# Editing an antibody Fv against a PqqD family peptide chaperone

The target is the HPr-rel-A system PqqD family peptide chaperone from Oxalobacteraceae.

Target sequence: MSKPMIWHIISPLSLHMRVWGNEAVAYDALSGNTHLLSLAAAQVLAKIREAPAHAASLAQVLTDLAPGESIDESHAKLEAILAELAGIFLITPAAP

Starting heavy chain (HC) and light chain (LC), each numbered sequentially: VH: EVQLVESGGGLIQPGGSLRLSCVVSGFTSKKYFDSWIRQAPGKGLEWVSVIYDNGDTYYADSVKGRFTISRDSSQNTLYLQMNSLRAEDTAVYYCARESIFEAAWGQGTLVTVSS VL: DIQMTQSPSPLSASVGDRVTITCQASQDIYEFLNWYQQKPGKAPKLLIHDNDTLQAGVPSRFSGSGSGTDFTFTISSLQPEDIATYYCQQEYNHKATFGGGTKVEIK

Folding the sequences together gives this model.
Amino acid sequence: MSKPMIWHIISPLSLHMRVWGNEAVAYDALSGNTHLLSLAAAQVLAKIREAPAHAASLAQVLTDLAPGESIDESHAKLEAILAELAGIFLITPAAP
Amino acid sequence: EVQLVESGGGLIQPGGSLRLSCVVSGFTSKKYFDSWIRQAPGKGLEWVSVIYDNGDTYYADSVKGRFTISRDSSQNTLYLQMNSLRAEDTAVYYCARESIFEAAWGQGTLVTVSS
Amino acid sequence: DIQMTQSPSPLSASVGDRVTITCQASQDIYEFLNWYQQKPGKAPKLLIHDNDTLQAGVPSRFSGSGSGTDFTFTISSLQPEDIATYYCQQEYNHKATFGGGTKVEIK
């Protein structure tokens, strides 16, 4: 199955983020939408904003946040986060 | 024209208490948080405390247990209750209100803790 | 706690010079870093939010870059009104830690 996806920010110049306690606020200037994100989702998004990334490197973000979790737990959590962020149009997958 | 005006600073002996106030006007964003930041004479900026729009509060370790941040019911007056003051608390105290797009600061009020 | 280390401090430069200030975080803070300007006797003013986003009304000669632990603030062509102390501030968590500041002077 060909799923070697690289995740990237749909509109990098339109994305603004601010930490908000134990969460973060993400604003998309193109849509005008503001989103409240969990810490984990915000750090995954921040990692993608640094550079487009494969799921493997994004899973490491979650492993670092919760070192007691199994690799399977981190990957499941990552899949949910990526679905959330894509569903609100902040990220999109692309083939290399 | 956002304005933040601090008041309540002054000279106090160690162990004393002061209550700082900050009146905010002209801020239109409904999603914001408020902070106190201090600057000892001739020194850099030090974060003191923050209160978020949901009421959650956080404090620097150096003031935890002695200082309390709060707002009035209108959310337009920010307070810092300072108890058990020490010489190290001597500083100009700034209030700030921040949204996703902006940060507005007051001009500061001086607190001097000295015998 | 996250510590922020700024350099140089102080810094002297001529009008028209490119000025570079660096800020190093004690841990990965991604791009959650702000830059403030404080002129003598005045309150600090936010110039750059979220690493590289200029505040409204801030001249384009100011810029920020970096990620992770290493960040750079640049004034592309120093002007006399830029005499100030500049602070970085991490915004990775609620504890908004500031760097020690860099005083910029005209020589």

All structures and binding outcomes here are computed predictions, not assay results.

## 1. HC D53A + HC S99V

With HC D53A + HC S99V in place, the mutant is predicted to fall far below the starting sequence, which remains the working design. Originally, D53 in CDR-H2 hydrogen-bonds to target W20, and the backbone of S99 in CDR-H3 to target R18. Alanine cannot make the first bond and valine may crowd the second, but the mutant yields no reliable pose to check.

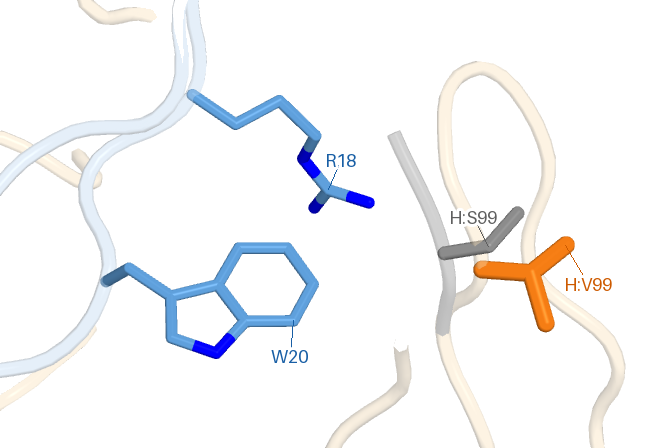
HC S99V laid onto the earlier pose near target R18 and W20, with the old side chain gray, the new one orange and target residues blue. In every panel, a dashed line is a polar contact in that particular model; the text counts only contacts that most of the models share.

## 2. HC K31L + LC E31H

The HC K31L + LC E31H change seems to hurt predicted binding and is dropped. In CDR-H1, leucine keeps the lysine's contacts with target W20 and V25. In CDR-L1, histidine still touches target R49 but loses the glutamate's salt bridge, the likelier cost.

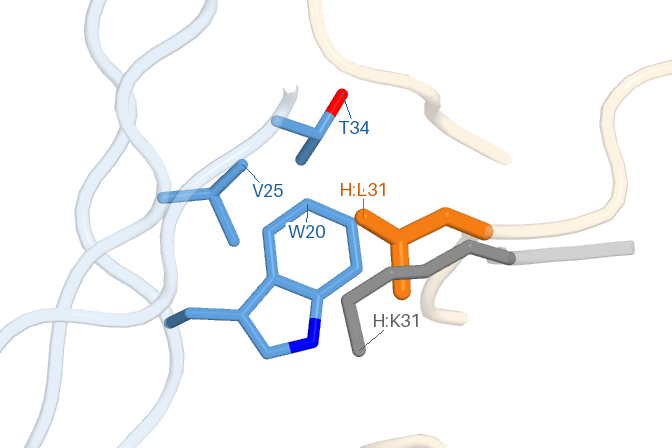
HC K31L with target W20, V25 and T34.

## 3. HC S99A + LC H49G

For HC S99A + LC H49G, predicted affinity goes down, so neither edit stays. Alanine preserves the backbone hydrogen bond to target R18. The framework residue LC H49 rests against that same arginine, and glycine removes this support, which may explain the decline.

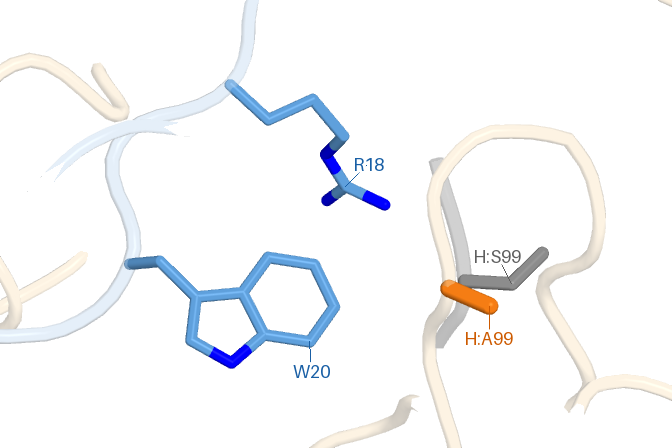
HC S99A with target R18 and W20.

## 4. HC Y32V + LC Y30W

As for HC Y32V + LC Y30W, the mutant ends up binding far worse in the prediction and is discarded. HC Y32 only grazes target W20, whereas LC Y30 lies across helical target residues Q43, A46, K47 and E50. Tryptophan may fit that surface poorly, though no dependable pose emerges.

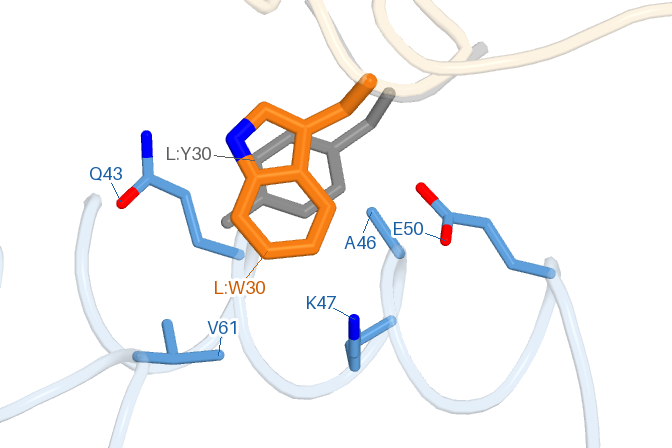
LC Y30W with target Q43, A46, K47, E50 and V61.

## 5. HC N54D + LC E31L

The mutant with HC N54D + LC E31L is a much weaker predicted binder and is set aside. HC N54 has no stable target contact to lose, while leucine cannot reproduce the LC E31 salt bridge to target R49. That loss is a plausible cause, but the new pose is unresolved.

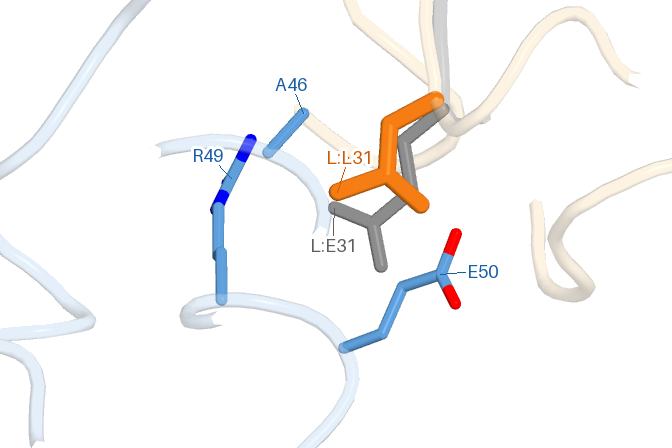
LC E31L with target A46, R49 and E50.

## 6. HC Y52L + HC I100V

With HC Y52L + HC I100V, the binder is expected to underperform badly, and the working design stands. Y52 covers target W20 and G21 and hydrogen-bonds to the G21 backbone; I100 meets target R18, V25 and Y27. Both replacements are smaller and may leave gaps, although no trustworthy pose shows this.

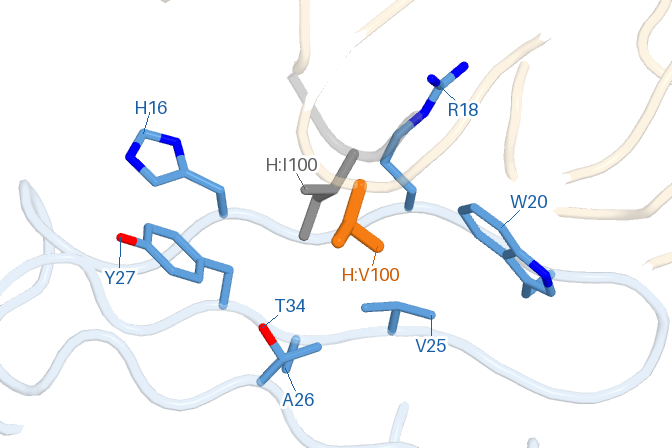
HC I100V laid onto the earlier pose near target R18, W20, V25 and Y27.

## 7. HC Y58P + LC Y92R

The HC Y58P + LC Y92R pair appears to weaken modelled binding and is not kept. Proline gives up faint contacts with target G21 and N22. In CDR-L3, arginine merely brushes target Q43, where tyrosine both packs and hydrogen-bonds. The HC D53 bond to target W20 also disappears, so the cost may be spread across both chains.

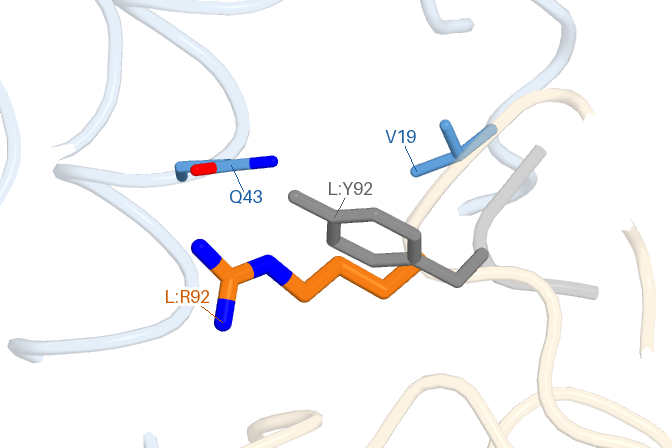
LC Y92R with target V19 and Q43.

## 8. HC D53I + LC H49Q

For HC D53I + LC H49Q, computed affinity drops sharply, and the pair is dropped. Isoleucine cannot accept the aspartate's hydrogen bond from target W20, and glutamine replaces the ring beside target R18. Without a credible pose, their effects cannot be separated.

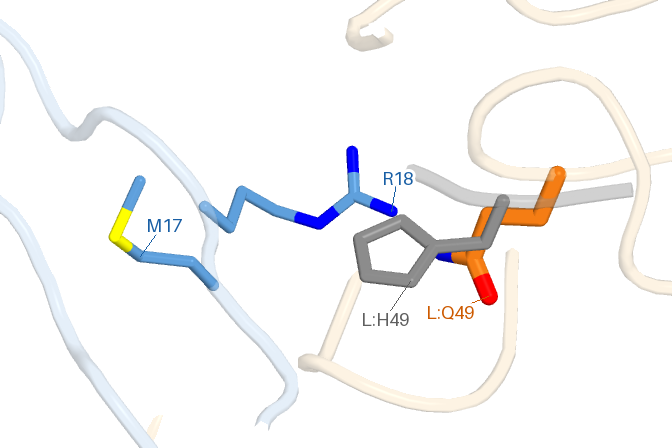
LC H49Q with target M17 and R18.

## 9. HC Y32H + HC E98D

As for HC Y32H + HC E98D, the mutant is predicted to bind better and becomes the working design. Histidine grazes target W20 much as tyrosine does. The shorter aspartate keeps the salt bridge to target R18 and adds close packing, perhaps seating the arginine more snugly.

Elsewhere, HC I100 trades target R18 and Y27 for W20, LC T53 gains a hydrogen bond to target H16, and HC Y52 loses its bond to target G21. Neither edit can take sole credit.

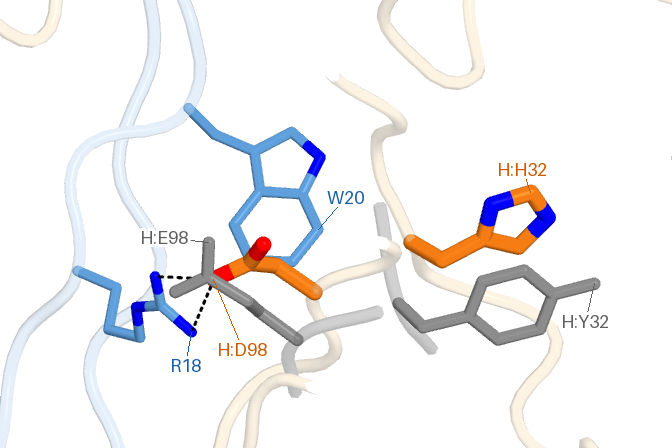
HC E98D and HC Y32H with target R18 and W20.

## 10. LC Y30T + LC Y92F

The mutant with LC Y30T + LC Y92F is a weaker predicted binder than the working design and is discarded. Threonine reaches only target A46, giving up Q43, K47 and E50. Phenylalanine stays against target Q43 but lacks the hydrogen-bonding hydroxyl. The shrunken coverage at LC 30 looks like the larger loss.

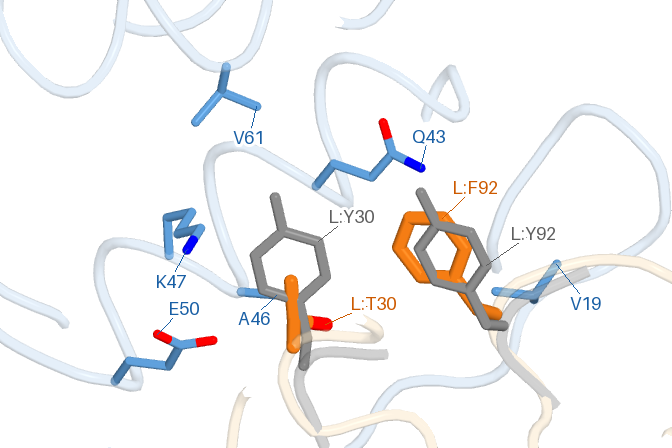
LC Y30T and LC Y92F with target Q43, A46, K47 and E50.

## 11. LC H49T + LC Y92F

With LC H49T + LC Y92F, the binder is predicted to outperform the working design and replaces it. Threonine maintains contact with target R18, and phenylalanine again sits against target Q43 without a hydrogen bond. The contacts do not explain the gain. They do suggest that this hydroxyl is dispensable and that Y30T is the main problem in mutant 10.

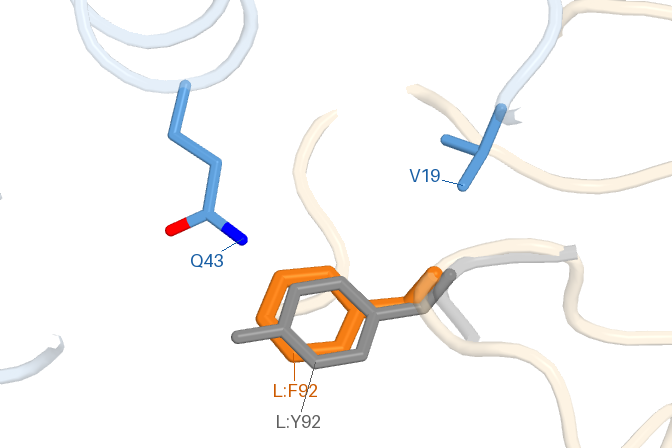
LC Y92F with target V19 and Q43.

## 12. HC K31Y + HC I100V

The HC K31Y + HC I100V change seems to hurt predicted binding greatly and is not carried forward. Tyrosine only skims target W20, which lysine lies firmly against. Valine retains the isoleucine's contacts with target W20 and V25. Looser packing is possible, but the contacts hardly account for so large a drop.

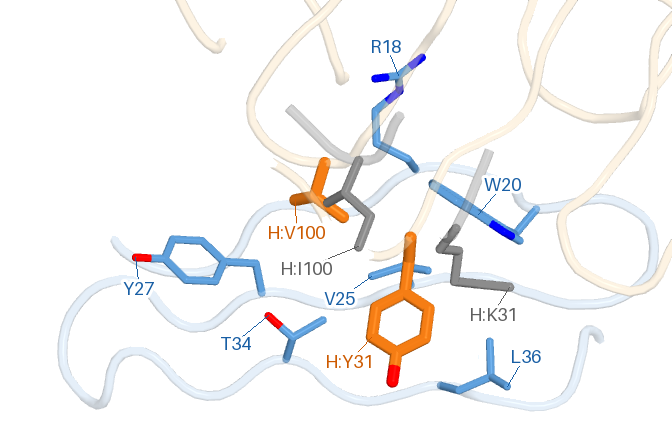
HC I100V and HC K31Y with target R18, W20, V25 and Y27.

## 13. HC F33M + HC S99N

For HC F33M + HC S99N, predicted affinity falls, leaving the working design unchanged. Methionine takes over the phenylalanine's contact with target W20, but with asparagine the backbone bond to target R18 is gone. HC D53 and HC I100 also lose their hold on W20, suggesting that the larger residue at HC 99 may unsettle its surroundings.

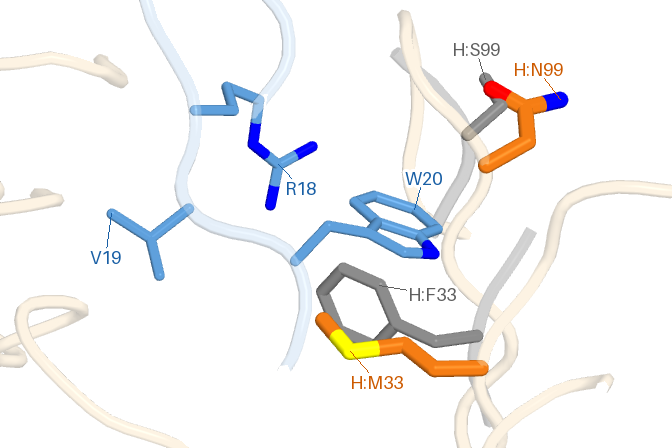
HC F33M and HC S99N with target R18, V19 and W20.

## 14. HC Y52F + LC E31I

As for HC Y52F + LC E31I, the mutant binds worse in the model and is set aside. Phenylalanine still covers target W20 and G21. Isoleucine touches target R49 without pairing with its charge, and LC D50 loses its R49 salt bridge too. A new bridge from LC D52 apparently does not compensate.

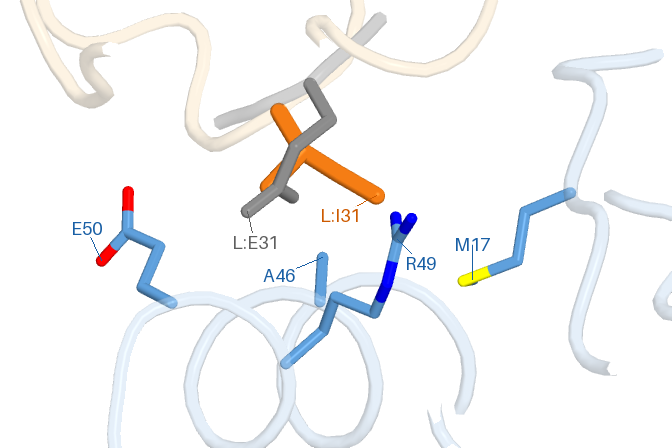
LC E31I with target M17, A46, R49 and E50.

## 15. HC K31L + LC F32L

The mutant with HC K31L + LC F32L is a far weaker predicted binder, has no reliable pose and is dropped. In the working design, HC K31 touches target W20, and LC F32 spans the nonpolar target residues M17, V19 and A46. Since K31L preserves its contacts in mutant 2, losing the phenylalanine ring is the stronger suspect.

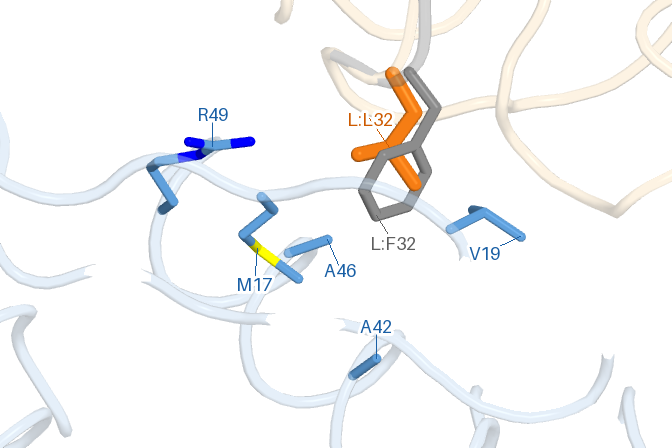
LC F32L with target M17, V19, A42, A46 and R49.

## 16. HC F33Y + LC Y30R

With HC F33Y + LC Y30R, the binder is expected to fall well short of the working design, which stays. The new tyrosine keeps its contact with target W20 and adds a hydrogen bond to target R18. Arginine loses target Q43 and E50 and brings positive charge close to target K47. Repulsion and reduced coverage probably outweigh the added bond.

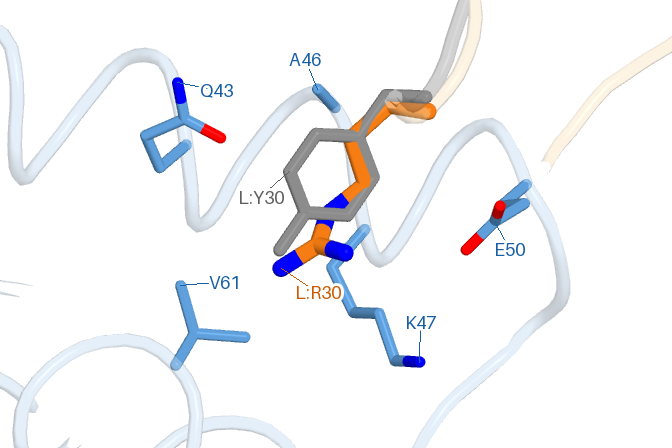
LC Y30R with target Q43, A46, K47 and E50.

## 17. HC Y52F + LC T49H

The HC Y52F + LC T49H change appears to weaken predicted binding severely and is discarded. Phenylalanine again keeps target W20 and G21. The restored histidine fails to hold target R18 as threonine does, although it makes that contact in the starting design. HC I100 also shifts from target W20 to Y27. These modest changes only partly explain the decline.

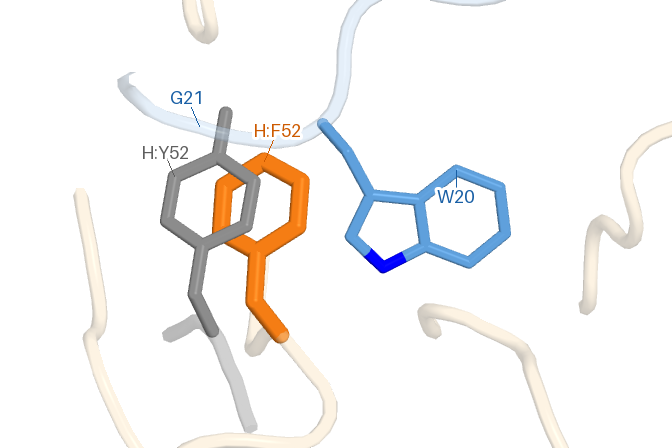
HC Y52F with target W20 and G21.

## The resulting design

The best design is mutant 11, carrying HC Y32H + HC E98D + LC H49T + LC Y92F. It is predicted to bind far better than the start, with a confidently modelled interface.

Final sequences: VH: EVQLVESGGGLIQPGGSLRLSCVVSGFTSKKHFDSWIRQAPGKGLEWVSVIYDNGDTYYADSVKGRFTISRDSSQNTLYLQMNSLRAEDTAVYYCARDSIFEAAWGQGTLVTVSS VL: DIQMTQSPSPLSASVGDRVTITCQASQDIYEFLNWYQQKPGKAPKLLITDNDTLQAGVPSRFSGSGSGTDFTFTISSLQPEDIATYYCQQEFNHKATFGGGTKVEIK

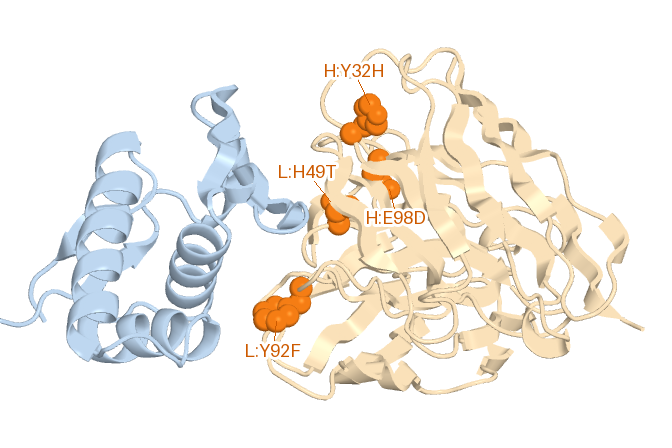
The whole final complex, with the target pale blue, the binder pale orange and side chains that differ from the start as orange spheres.

## What this target wants

The predictions favor a binder that surrounds R18 and W20 on the target's strands. R18 takes salt bridges from HC D98 and LC E91, a backbone hydrogen bond from a small residue at HC 99, and contact from LC T49. W20 takes packing from HC K31, F33, Y52 and I100, plus a hydrogen bond from HC D53.

On the helical side, the predictions favor aromatic coverage: LC Y30 across target Q43, A46, K47 and E50, LC F32 over target M17, V19 and A46, and LC F92 against target Q43. Target R49 appears to want acidic partners, here LC E31 and D50.

The modelled results argue against removing the acids at LC 31 or HC 53, enlarging HC 99, shrinking HC 100, replacing the rings at LC 30 or 32, and placing positive charge beside target K47. Because every mutant pairs two edits, these preferences for individual positions remain inferences.